Researcher: The target is an ABM domain-containing protein from Planctomycetota, possibly a single domain of it: MSVLSVFHIEVHPEQEKAFVADVLATFPIAQKQKGLKGAKAYVPVGEKYKYLLITEWESEKDIKNWMENPDHKKVIAKAGKYVKDHCIKRYSPK

The starting design is a 92-residue minibinder: GEEEKLSSEELIKRVERIYEEVIEAIAEVFEKAENDEEIREAIRGIYRNVAAEKKRILSRYADEDPEVIKRVDRFFETLLSFLEALRRRYDR

How does it sit?

Modeller: All structures and outcomes here are computed, with a predicted interface deciding each comparison in place of an experiment. Binder helix 1 lies along a target helix, from target K17 to K32. Binder helix 3 covers the target strand from K37 to Y42, with its F82 against target V20, V23, L24, F27 and A41. Binder E16 forms a salt bridge with target K32, and binder R89 with target E16.

Researcher: Does mutating the binder from I to V at position 26 push predicted affinity up or down?

Modeller: Neither, it seems. In helix 1, I26 only grazes target L24, and the smaller V26 rests against it to no apparent benefit. The starting design remains the working design.

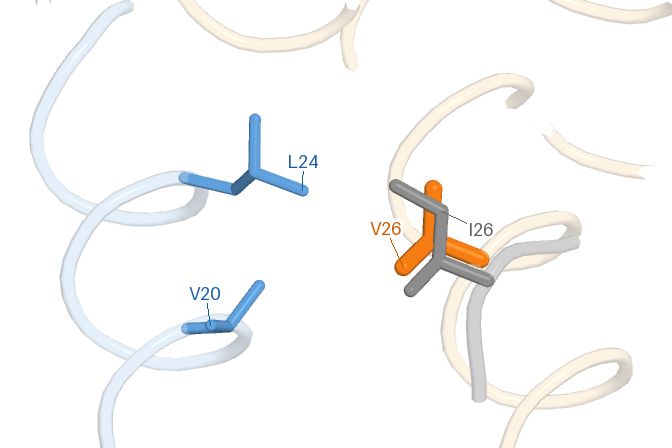
I to V at position 26 beside target V20 and L24, with the old side chain gray, the new one orange and target residues blue. Throughout, dashed lines are the polar contacts of just the one model drawn; only those that persist from model to model count as bonds in the text.

Researcher: True or false: Y to F at position 19 with D to Y at position 36 is predicted to outperform the working design.

Modeller: False, it falls far behind. In helix 1, F19 keeps the tyrosine's contacts with target F27 and P28 and adds L24. In helix 2, Y36 hydrogen-bonds to target K48, which D36 hardly reaches. These added contacts don't explain the drop, and both mutations are discarded.

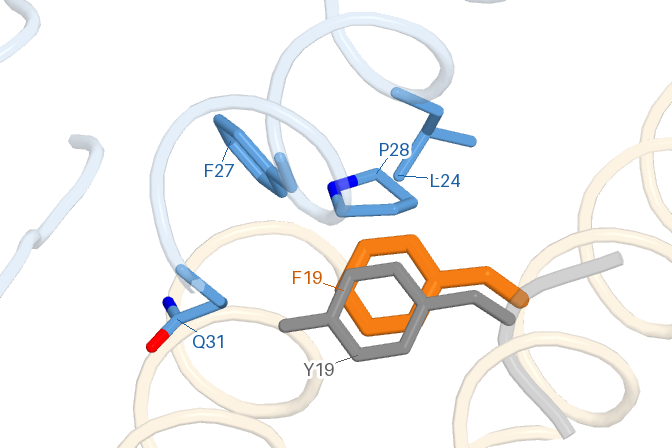
Y to F at position 19, with target L24, F27, P28 and Q31.

Researcher: Does the mutant with R to M at position 74 and T to A at position 78 lose predicted affinity?

Modeller: No, it gains, and becomes the working design. In helix 3, M74 keeps the arginine's contacts with target K37 and G38 and adds L36. A78 retains target F27 but gives up the threonine's hydrogen bonds to Q31 and the A39 backbone, while binder Y19 now meets target Q31. An uncharged chain may suit the surface around target L36 and K37, though either mutation could be responsible.

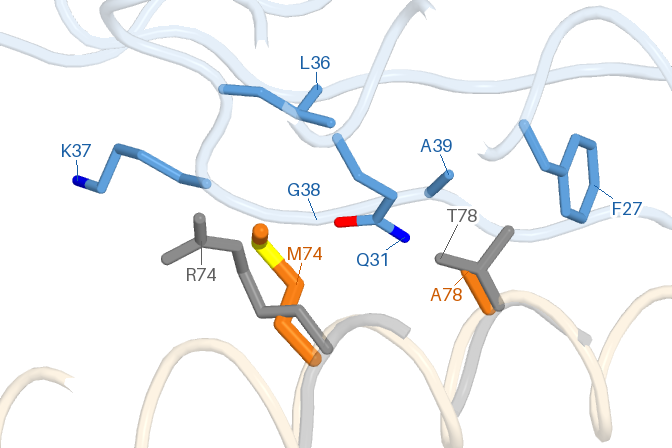
R to M at position 74 and T to A at position 78, with target F27, Q31 and L36 to A39.

Researcher: What is the expected affinity change for F to L at position 30?

Modeller: A decrease, so F30 stays. Both side chains touch target K17 and V20, but farther along helix 1, binder E16 loses its salt bridge to target K32 and binder Y19 a hydrogen bond to target Q31. The broad ring may help seat the whole helix.

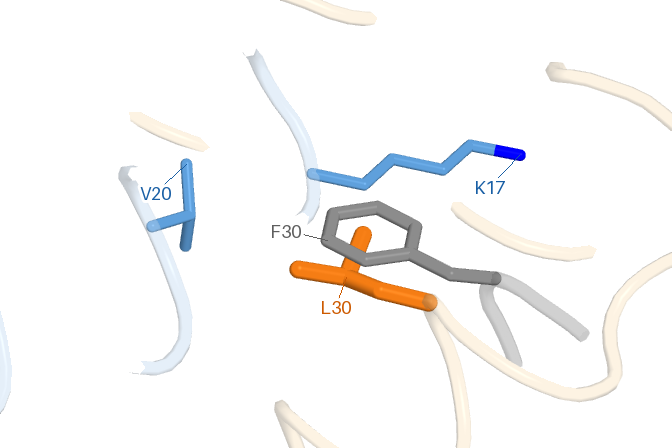
F to L at position 30, with target K17 and V20.

Researcher: How would you describe the predicted impact of Y to V at position 90?

Modeller: Negative, most likely, so Y90 stays. Late in helix 3, it brushes target E16 and K17, whereas V90 makes no lasting contact. Binder I23 picks up target P28, but the salt bridge to target K32 goes, as do the contacts of binder A78 with target F27 and binder R89 with target K48. The tyrosine may support the fit indirectly.

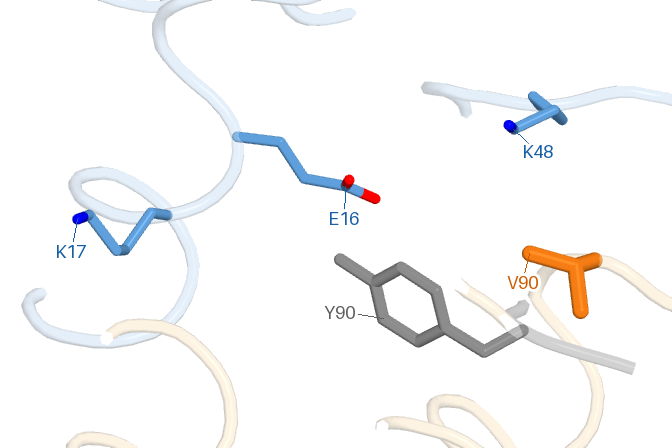
Y to V at position 90, with target E16, K17 and K48.

Researcher: Do Y to R at position 19 and F to Y at position 75 move predicted affinity up or down?

Modeller: Down, and neither is kept. Y19 lies against target F27, P28 and Q31, hydrogen-bonding to the last, while R19 retains only P28. Position 75, in helix 3, meets target Q31 either way. Uncovering target F27 is a plausible cost, but the mutations can't be separated.

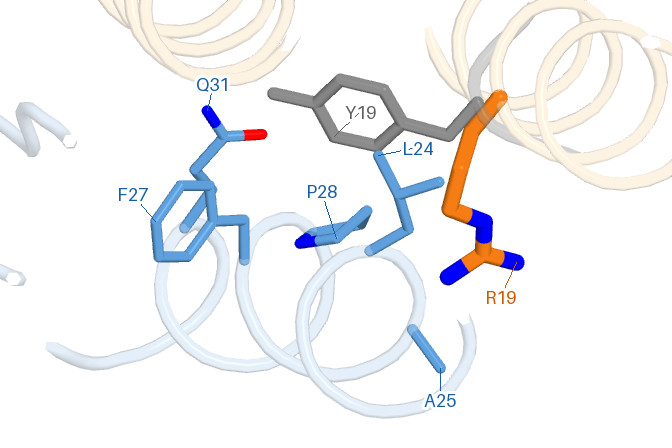
Y to R at position 19, with target L24, A25, F27, P28 and Q31.

Researcher: True or false: I to M at position 12, Y to L at position 19 and R to Q at position 92 together are predicted to beat the working design.

Modeller: True, and all three carry forward. In helix 1, M12 reaches target Q31, where I12 has no stable contact. L19 still covers target F27 and P28 but lets go of Q31. Binder L79 replaces A78 against target F27, and terminal position 92 stays off the interface. The longer reach of methionine may help, though nothing isolates it.

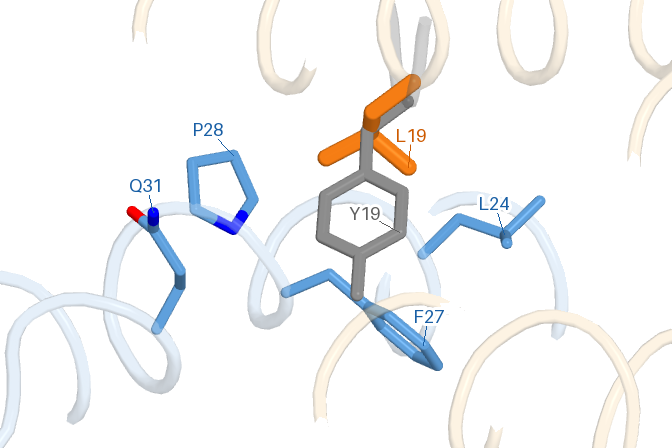
Y to L at position 19, with target L24, F27, P28 and Q31.

Researcher: Does L to E at position 19 cost predicted affinity?

Modeller: No, it is about preserved, and L19 stays. E19 also lies on target F27 and P28, presumably through its methylene groups, and adds a hydrogen bond to Q31. That bond may offset placing a charge near nonpolar residues.

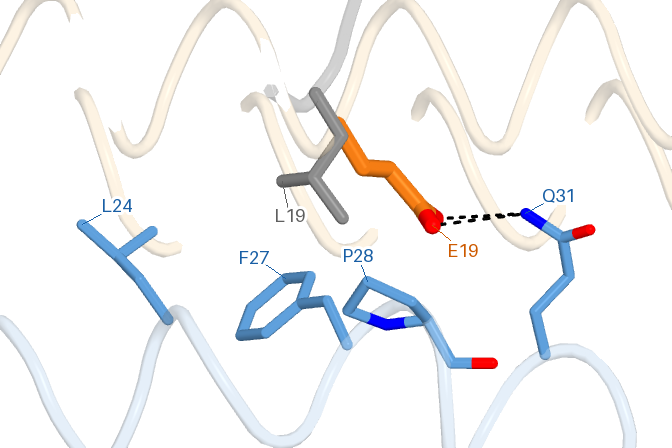
L to E at position 19, with target L24, F27, P28 and Q31.

Researcher: What affinity change is expected from M to I at position 12, R to D at position 71 and S to F at position 81?

Modeller: A decrease, so the working design stands. I12 loses target Q31, and in helix 3, D71 loses the arginine's hydrogen bond to the Q31 backbone. F81 spreads over target K40, A41 and Y42 but cannot make the serine's hydrogen bond to the A41 backbone. Any of these losses could matter.

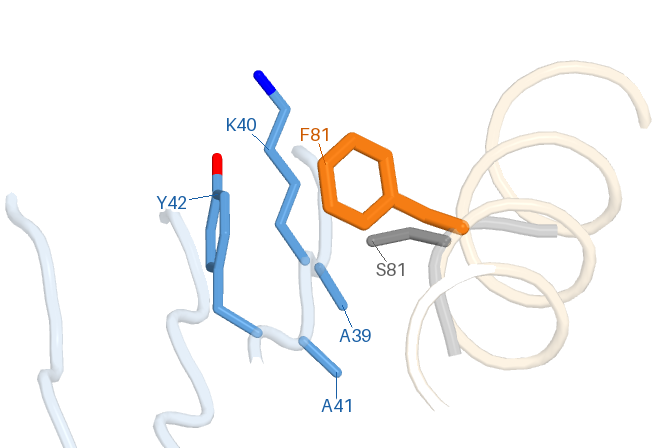
S to F at position 81, with target A39, K40, A41 and Y42.

Researcher: What is the predicted impact of E to K at position 77?

Modeller: Negligible, most likely, and E77 stays. It only skims target A39 from helix 3, and K77 makes no persistent contact, which may be why reversing the charge matters so little.

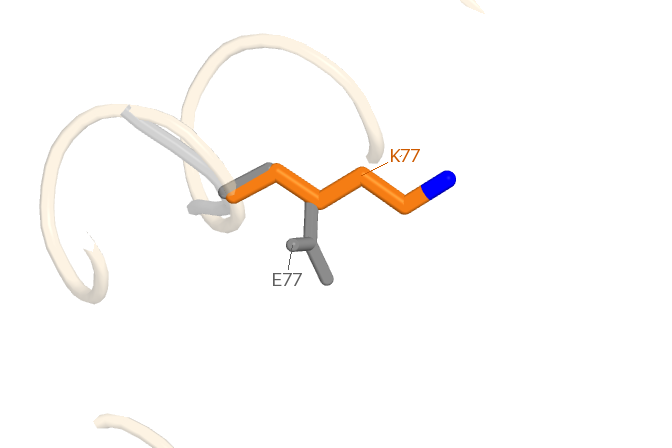
E to K at position 77, with no target residue near enough to draw.

Researcher: Does F to M at position 75 send predicted affinity up or down?

Modeller: Up, and this mutant becomes the working design. M75 touches target F27 and Q31 just as F75 does, and binder L19 now reaches target Q31 too. A flexible, unbranched chain may let both binder helices settle around that glutamine.

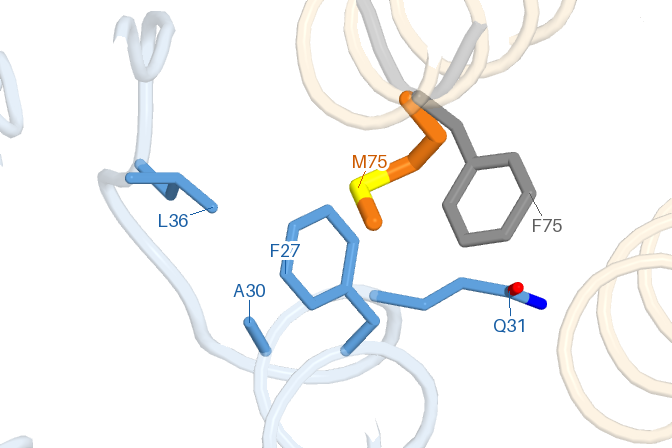
F to M at position 75, with target F27, A30, Q31 and L36.

Researcher: True or false: A to D at position 78 with F to M at position 82 is predicted to outdo the working design.

Modeller: False, it underperforms and is set aside. A78 touches only target A39, whereas D78 adds F27, Q31 and G38, hydrogen bonds to Q31 and the A39 backbone, and a salt bridge to K40. However, M82 keeps only target L24 and F27, losing V20, V23, A41 and L53. Binder M12 leaves target Q31, and the salt bridge to target K32 breaks. An underfilled hydrophobic patch, a partly buried charge, or both could be the cause.

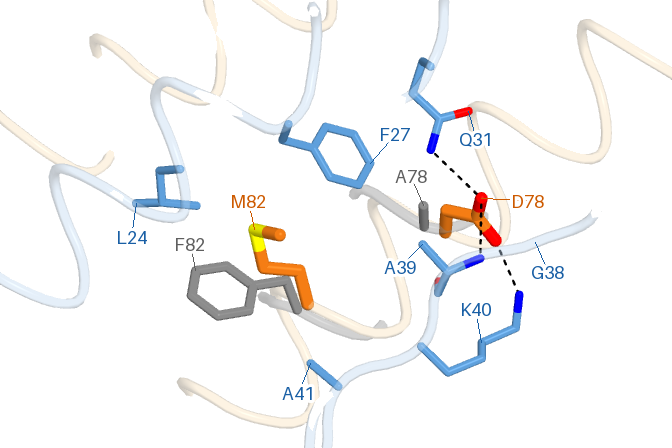
A to D at position 78 and F to M at position 82, with target L24, F27, Q31 and G38 to A41.

Researcher: Does the mutant with I to L at position 23 and A to V at position 85 lose predicted affinity?

Modeller: Yes, a great deal, so neither is kept. In helix 1, L23 adds target F27 to L24 and P28. In helix 3, V85 adds target Y51 to A41 and Y42. Yet binder M12 loses target Q31, and binder E16 its salt bridge to target K32. Perhaps a changed shape at a tight spot shifts the binder.

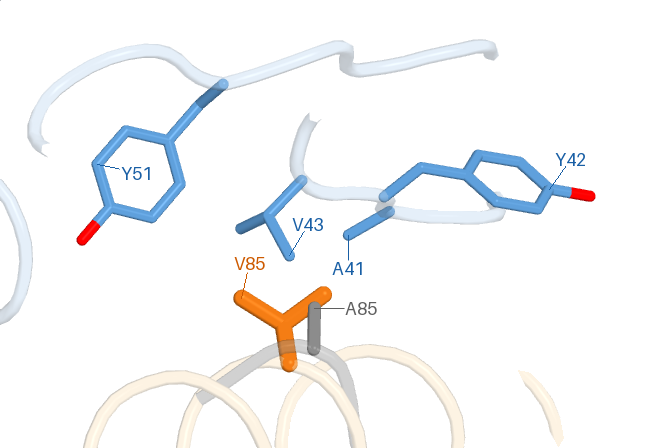
A to V at position 85, with target A41, Y42, V43 and Y51.

Researcher: What affinity change is expected from R to M at position 71, M to L at position 75 and L to E at position 86?

Modeller: A decrease, leaving the working design unchanged. M71 cannot make the arginine's hydrogen bonds to the backbone of target Q31 and Q33, and L75 keeps Q31 but loses F27. Binder E86 still meets target V20 and gains a hydrogen bond to Y51, but sits near target E16, which probably repels it. Binder R89 also slips off target K48. Each mutation is a plausible contributor.

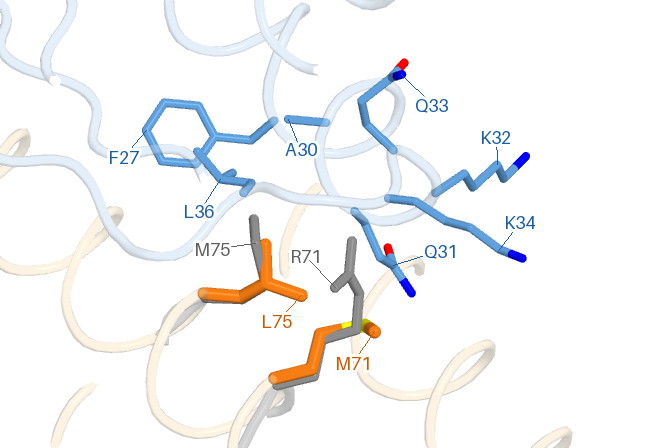
R to M at position 71 and M to L at position 75, with target F27, A30 to K34 and L36.

Researcher: How would you describe the predicted impact of F to Y at position 30?

Modeller: Negligible, most likely, and F30 stays. Y30 meets the same target K17 and V20. Since leucine fares worse here, the aromatic ring seems to be what counts.

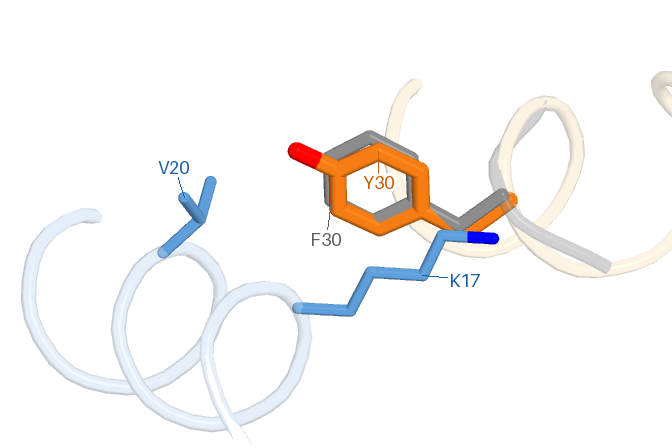
F to Y at position 30, with target K17 and V20.

Researcher: Do I to F at position 26, I to W at position 39 and S to R at position 81 move predicted affinity up or down?

Modeller: Sharply down, and none is kept. F26 adds target V20 to L24, and in helix 2, W39 leans on target K17, which I39 scarcely touches. R81 trades the serine's hydrogen bond to the target A41 backbone for contact with the like-charged K40. Binder L86, R89 and Y90 gain contacts with target Y51, Y49 and E16 respectively. The contacts don't account for so large a fall, though crowding by three bigger side chains might.

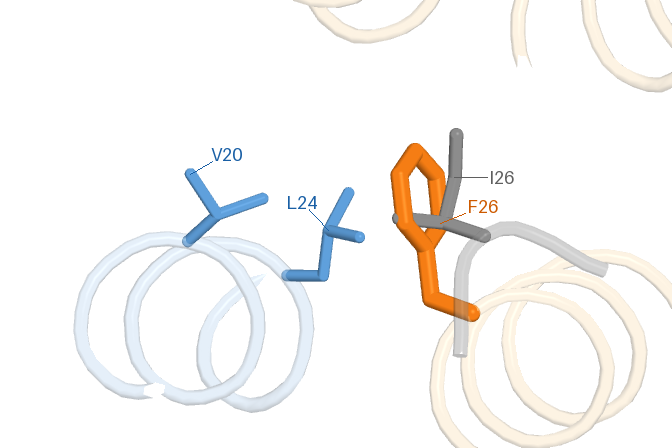
I to F at position 26, with target V20 and L24.

Researcher: Which design comes out best overall?

Modeller: The one carrying M12, L19, M74, M75, A78 and Q92. It is predicted to bind far better than the start, with a confidently modelled interface: GEEEKLSSEELMKRVERILEEVIEAIAEVFEKAENDEEIREAIRGIYRNVAAEKKRILSRYADEDPEVIKRVDMMFEALLSFLEALRRRYDQ

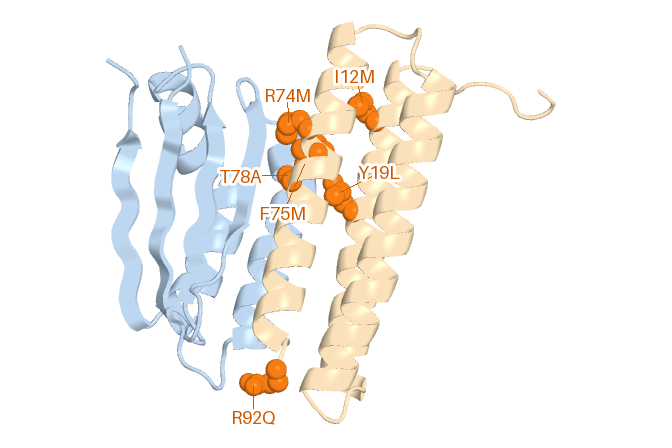
The final complex, with the target pale blue, the binder pale orange and side chains that differ from the start as orange spheres.

Researcher: What does this target want from a binder?

Modeller: The predictions favor a hydrophobic centre over target V20, L24, F27 and P28, built from binder F82, L19, I23, L79 and L86, with an aromatic ring at binder position 30. Around target Q31 and L36 they favor flexible methionines at positions 12, 74 and 75, with the clearest evidence at 75. Against the target strand they favor small residues: binder A78, A85 and the hydrogen-bonding S81. The best design also keeps binder R71 on the target backbone, and salt bridges from binder E16 to target K32 and binder R89 to target E16.

They argue against L at position 30 and V at 90. More tentatively, since these come from combined mutations, avoid bulk at 81 or 85, acids at 78 or 86, and giving up R71 or F82. Extra contacts alone are a poor guide, as several mutants gain them while losing predicted affinity.